# Refining a minibinder against a NUDIX hydrolase

The target is a NUDIX hydrolase, or possibly one domain of it, from a Dehalococcoidia bacterium. Its binding site spans several strands and the neighboring loops and helices, mixing charged, polar and nonpolar side chains.

Target sequence: MSKEPESNSKWYPQHPRVAVHALILHEDCMLLIKRATEPSKGKWSLPGGRIELGETIYQAIKREVLEECSAEIEMECIFDVGDTIIRDEEERVSYHFVLIYFLARYKGGEVKARTDAEDARWFTTEELDEADMHPLLRDVLTKATRSMKNG

Starting binder, 93 residues: MARRYTRRDRREIRREAARNGGRPQRELARMIAEGASERDLRAFVRGLILELRAQADRSGSADPLAVEFHAAVLQLIGREALAEWRRRQRRRR

In silico complex, binder last:
Amino acid sequence: MSKEPESNSKWYPQHPRVAVHALILHEDCMLLIKRATEPSKGKWSLPGGRIELGETIYQAIKREVLEECSAEIEMECIFDVGDTIIRDEEERVSYHFVLIYFLARYKGGEVKARTDAEDARWFTTEELDEADMHPLLRDVLTKATRSMKNG
Amino acid sequence: MARRYTRRDRREIRREAARNGGRPQRELARMIAEGASERDLRAFVRGLILELRAQADRSGSADPLAVEFHAAVLQLIGREALAEWRRRQRRRR
């Protein structure tokens, strides 16, 4: 199936896309993956990825977690929804995602890094302060951590 | 509109942009020394951001938030290079 051409560039998206990520909880720890590929190879992040056509957001996050971590999860709630919009110097949109962040509970499986992850590891809240991740993700995790304390 | 960054986020973006005079900074400095136009500098930065997007597109698991952070760093680097370029233009009078 051919893409519909953009007027001046086929490098610019015609539509927003959606990504799903999960903070997976087990015994006061949080599961992170270490990225195997660029961008941000070697940095810790939440397991997740893009929604595929025809998937619900729940189907997408379960698939991504299984593929990256070999973990089975139960979704508890959505704790944050955000946007990533990158504009060029002419104010054209060059990158656009809606981001959905789930809080989930580990239910089984031997946690093991797979194809899209170099490593997968359980972190305590204290260990997160030392984890090499981007600062924007840190703010998202702070929201989730605050929710956990209220519960 | 783009995400509004907190004071902490802006500080981290600035810190990363200042770190080590990386490859984008060196290339922009070389381009300025060789007489590149404002348009050439902007196109270089745009190309880096498009390459960042292409890397993310090849990875189905790429976190768009990380892409945004890297793009913000590149954009700041570009703005600083343009400021240097403009300062040099004023000196030519």

Nothing here has been made or tested; structures and outcomes alike are computed. Each candidate carries a replacement in the binder and is compared with the incumbent, the best design so far.

## 1. D63S

Taken on its own, D63S is predicted to disfavor binding strongly. Binder D63, in the loop before helix 4, only grazes target H21 and Y101, yet with serine the binder has no reliable modelled placement. Such faint contacts do not explain the loss, though aspartate may help shape the loop. The starting design remains the incumbent.

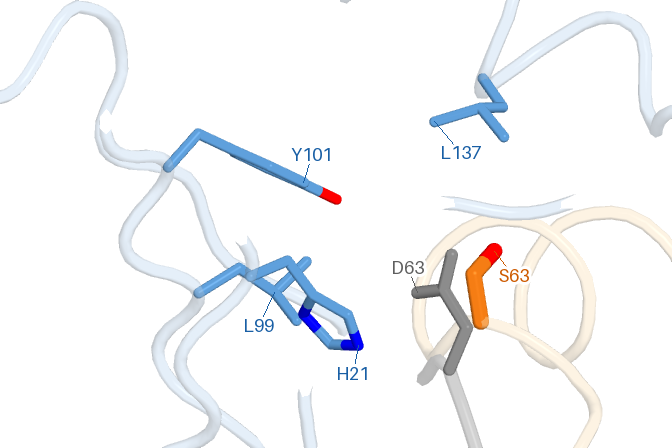
D63S overlaid on the earlier design's pose near target H21, L99 and Y101, with the old side chain gray, the new one orange and target residues blue. The close-ups each come from a single predicted structure, whose polar contacts are dashed; a bond that most other predictions lack is treated as absent in the text.

## 2. D9Q

For the binder carrying D9Q, predicted association is favored over the incumbent. On helix 1, binder D9 rests against target L136 but puts its negative charge near target D139. Glutamine keeps the L136 contact and hydrogen-bonds to D139. Turning a repulsion into a polar partnership probably explains the gain, although contacts also shift elsewhere. D9Q is carried forward.

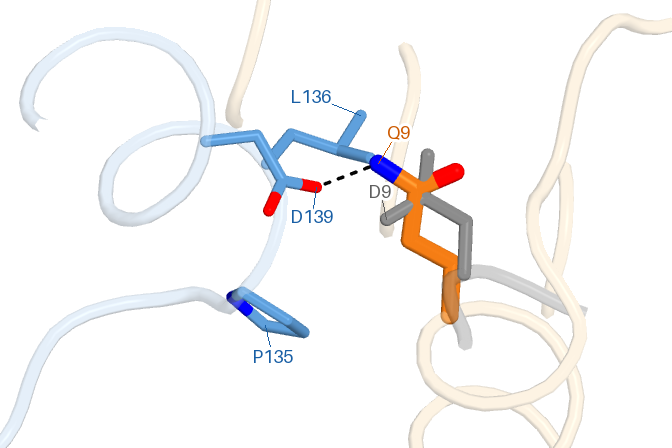
D9Q beside target P135, L136 and D139.

## 3. V67W

If V67W is applied, binding is expected to fall sharply. Binder V67, on helix 4, lies against target P39 and Y95. Tryptophan keeps Y95 but trades P39 for I86, while binder P64 and A71 lose contact with target T84 and I86, respectively. The large ring seems to disturb the seating of the helix, and valine stays.

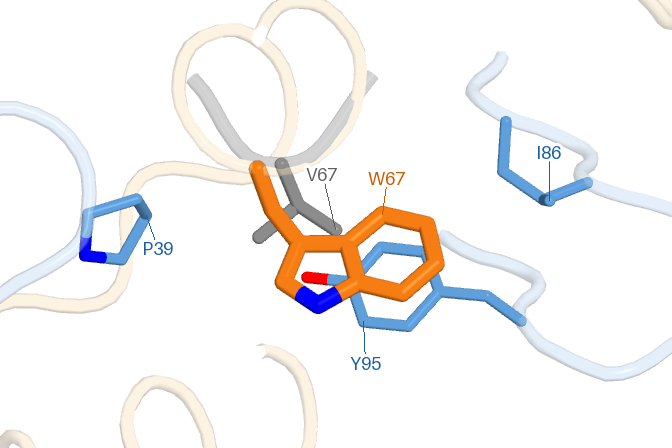
V67W among target P39, I86 and Y95.

## 4. S59D

Compared with the incumbent, the binder carrying S59D shows a loss of predicted affinity. Binder S59 ends helix 3, hydrogen-bonding to target T37 and, through its backbone, to target R50. Aspartate keeps the T37 bond and adds a salt bridge to target R35, while the R50 bond passes to binder G60.

However, the binder's following loop loses backbone hydrogen bonds to target D116 and H21. That disturbance may outweigh the new charge pair. Serine stays.

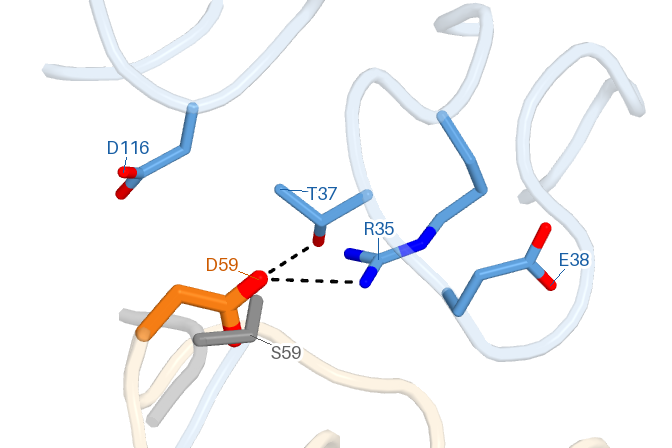
S59D with target R35, T37, E38 and D116.

## 5. H70Y

With H70Y, predicted binding deteriorates severely. Binder H70, on helix 4, touches target P39 and hydrogen-bonds to target S40. The tyrosine candidate yields no trustworthy complex, so its contacts cannot be read. A longer ring may simply not fit against this loop. The incumbent stands.

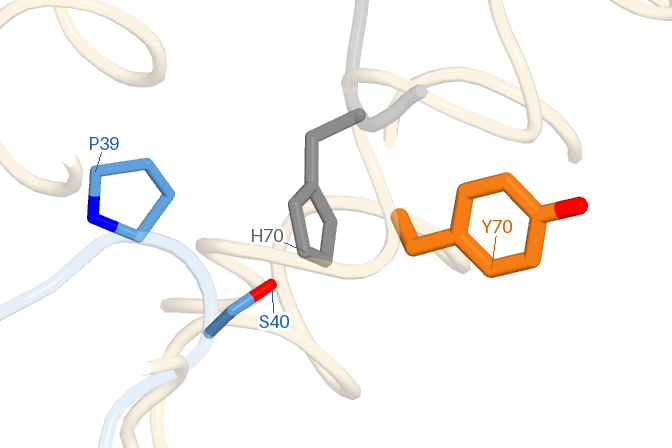
H70Y overlaid on the earlier design's pose beside target P39 and S40.

## 6. H70E

By itself, H70E appears to disfavor binding heavily in the model. Glutamate still touches target P39 but lacks histidine's hydrogen bond to S40, and binder S59 loses its bonds to target T37 and R50. With both an aromatic and an acidic substitute faring badly, histidine's particular shape and hydrogen bonding seem to matter. It is retained.

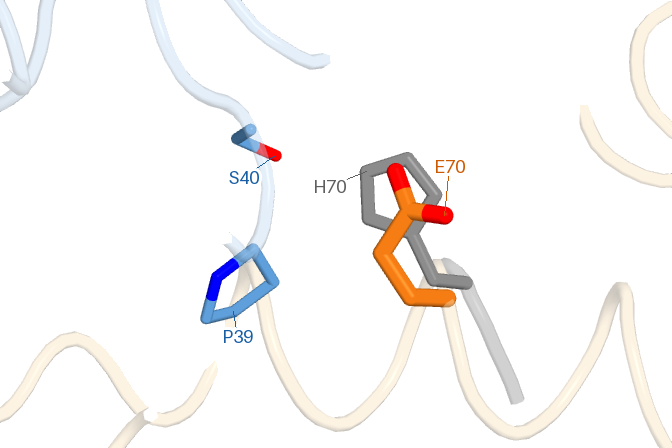
H70E next to target P39 and S40.

## 7. E68K

For the E68K candidate, predicted association is strongly disfavored relative to the incumbent. Binder E68, on helix 4, hydrogen-bonds to target T84 and lies against both T84 and L136. With lysine, no dependable binding arrangement emerges. The reversed charge or the longer side chain could be responsible, and the replacement is dropped.

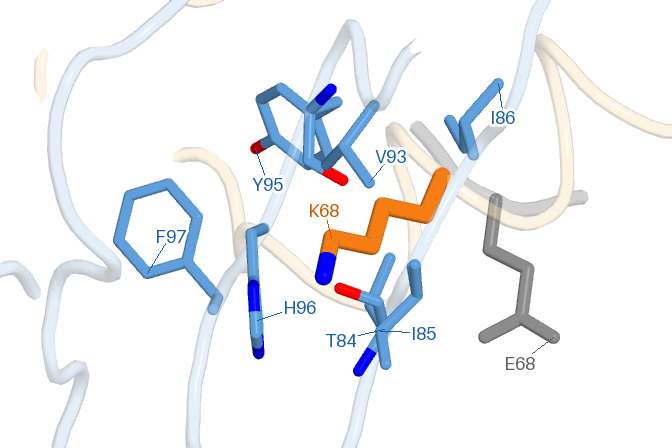
E68K overlaid on the earlier design's pose near target T84, I86, Y95 and F97.

## 8. L52V

If L52V is applied, binding is expected to stay about level. Leucine and valine at this helix 3 position both touch target P39, and in the candidate binder A56 reaches that proline too. A smaller nonpolar side chain seems sufficient but offers no advantage, so leucine stays.

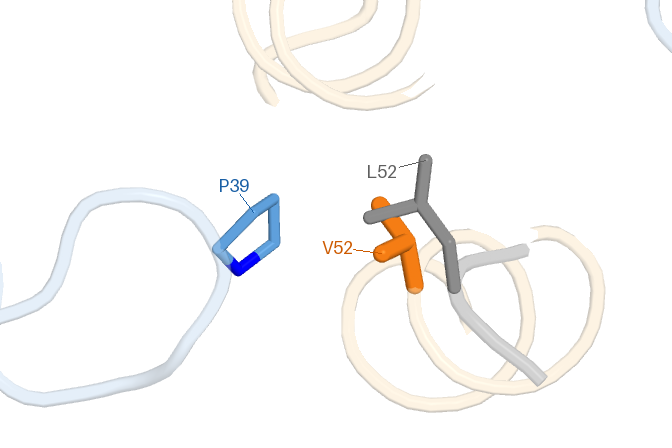
L52V against target P39.

## 9. R53I

In comparison to the incumbent, the binder carrying R53I shows a gain in predicted affinity. Binder R53, on helix 3, hydrogen-bonds to the backbone of target W11 and S94 and leans on S94 and Y95. Isoleucine gives up those bonds but still nestles against S94 and Y95. Binder L50 now meets target Y12, and binder S59 settles against target T37.

A compact nonpolar group may suit this surface better than a flexible charged one, which is costly to immobilize and strip of water. R53I joins D9Q in the incumbent.

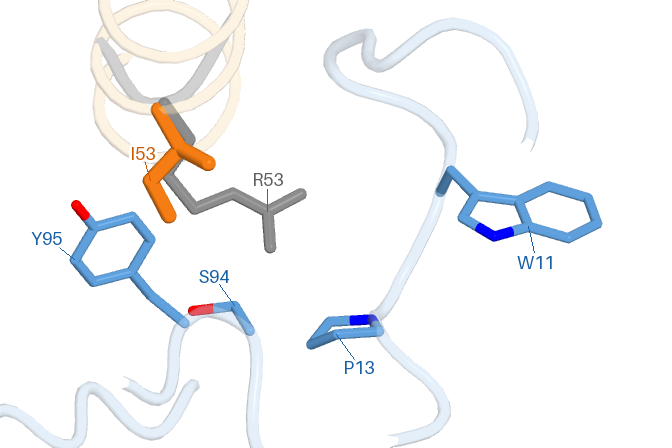
R53I with target W11, P13, S94 and Y95.

## 10. R3E

With R3E, predicted binding persists essentially unchanged. Near the binder's N-terminus, neither the incumbent's arginine nor the new glutamate holds a lasting target contact, which probably explains why charge reversal matters so little. Binder L50 also loses touch with target Y12 at no evident cost. Arginine stays.

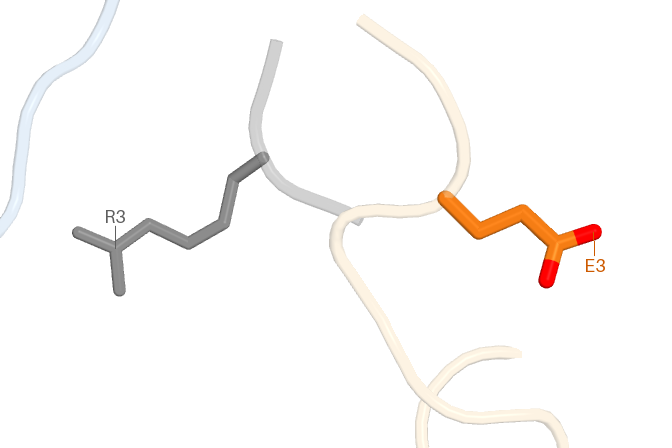
R3E, with the old binder overlaid on the new pose and no target residue near enough to draw.

## 11. D57Y

Taken alone, D57Y is predicted to disfavor binding. Binder D57, on helix 3, forms salt bridges with target R17 and R50. Tyrosine preserves the backbone hydrogen bond to R50 and lies against target Y95 and F97, but cannot pair with the arginines' charges. Aromatic contact apparently does not repay that loss, so aspartate is kept.

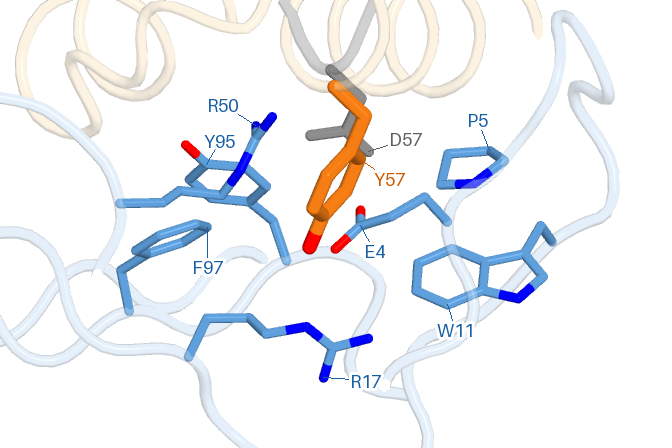
D57Y among target R17, R50, Y95 and F97.

## 12. A54H

For the binder carrying A54H, computed association is on par with the incumbent. Alanine at this helix 3 position has no persistent partner. Histidine reaches target W11, while binder Q55 loses contact with target E38. The added contact brings no net benefit and is not adopted.

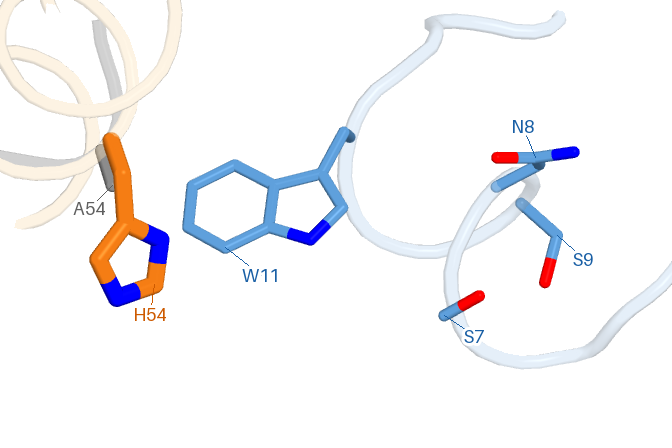
A54H near target S7, N8, S9 and W11.

## 13. A66Y

If A66Y is applied, predicted binding stays roughly flat. On helix 4, binder A66 touches target P39. Tyrosine spreads across target P39, S40, K43 and H134, hydrogen-bonding to the P39 backbone and, through its own backbone, to H134.

Meanwhile, binder S59 loses contact with target T37, and binder D63 loses a hydrogen bond to target S45. The gains and losses may cancel. Alanine stays.

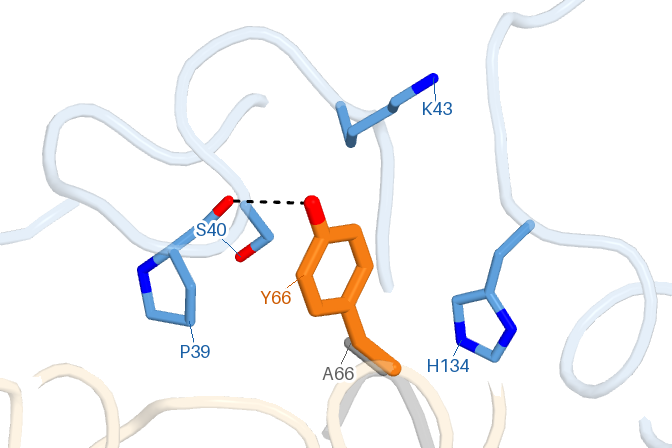
A66Y with target P39, S40, K43 and H134.

## 14. E68D

Compared with the incumbent, the E68D candidate shows no appreciable change in predicted affinity. The shorter aspartate still lies against target T84 and L136 but lacks glutamate's hydrogen bond to T84. That bond therefore looks dispensable, suggesting that lysine's trouble at this position comes from charge or length. Glutamate is retained.

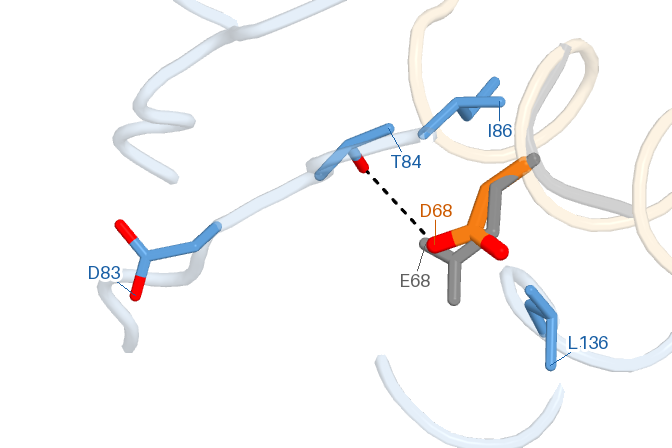
E68D beside target D83, T84, I86 and L136.

## 15. M1E

With M1E, binding is predicted to remain much the same. Neither methionine nor glutamate at the binder's first position engages the target consistently. A salt bridge appears elsewhere, between binder D63 and target R35, without a clear benefit. The incumbent is unchanged.

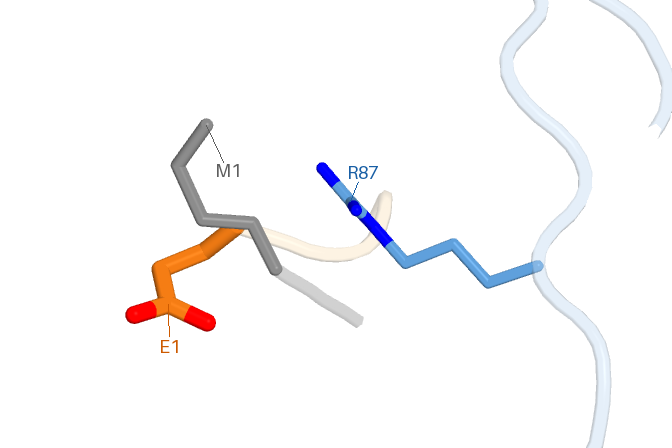
M1E near target R87.

## 16. A62Q

On its own, A62Q appears binding-neutral in the model. Binder A62, in the loop before helix 4, touches target G49 and makes a backbone hydrogen bond to target H21. Glutamine keeps that bond, trades G49 for target R50, Y95 and F97, and hydrogen-bonds to Y95.

Neighboring binder S61 gains hydrogen bonds to target E68 and the G48 backbone but leaves D116. Confining a flexible polar side chain may offset the new contacts. Alanine stays.

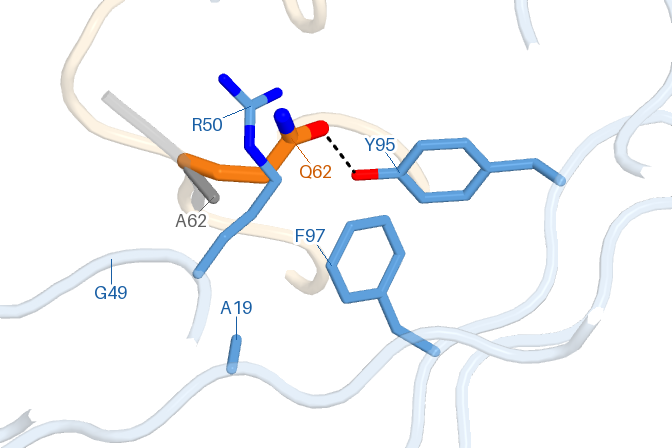
A62Q among target A19, G49, R50, Y95 and F97.

## What this target wants from a binder

The best design carries D9Q + R53I. It has a confidently modelled interface and is predicted to bind far better than the starting binder.

Final sequence: MARRYTRRQRREIRREAARNGGRPQRELARMIAEGASERDLRAFVRGLILELIAQADRSGSADPLAVEFHAAVLQLIGREALAEWRRRQRRRR

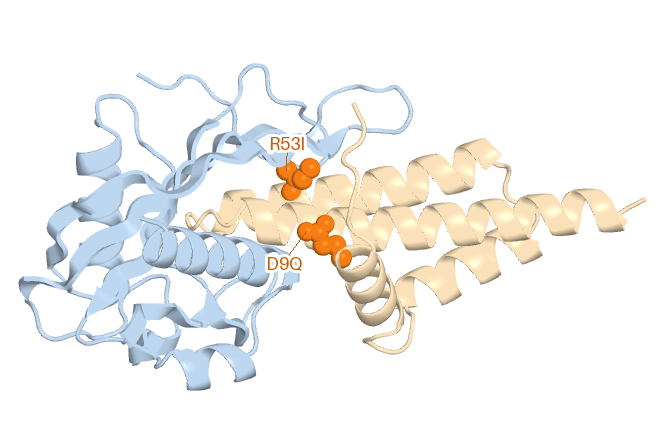
The whole final complex, with the target pale blue, the binder pale orange and the side chains that differ from the start as orange spheres.

The predictions favor a neutral hydrogen-bonding side chain at binder position 9, facing target D139, and a compact nonpolar one at 53, against target S94 and Y95. They also favor keeping aspartate at 57 to pair with target R17 and R50, and serine at 59 and aspartate at 63 around the binder's loop.

Helix 4 carries much of the interface. The predictions favor modestly sized valine at 67, either acid at 68, and histidine at 70 beside target P39 and S40. Binder P64 sits among target A19, T84, Y95, F97 and L99, while binder L65 and F69 cover target L136, although these positions are untested.

The replacements predicted to be most damaging are serine at 63, tryptophan at 67, lysine at 68, and tyrosine or glutamate at 70. Aspartate at 59 and tyrosine at 57 are also disfavored. Binder positions 1, 3, 52, 54, 62 and 66 tolerate the replacements tried, but extra contacts at 54, 62 and 66 do not raise predicted affinity.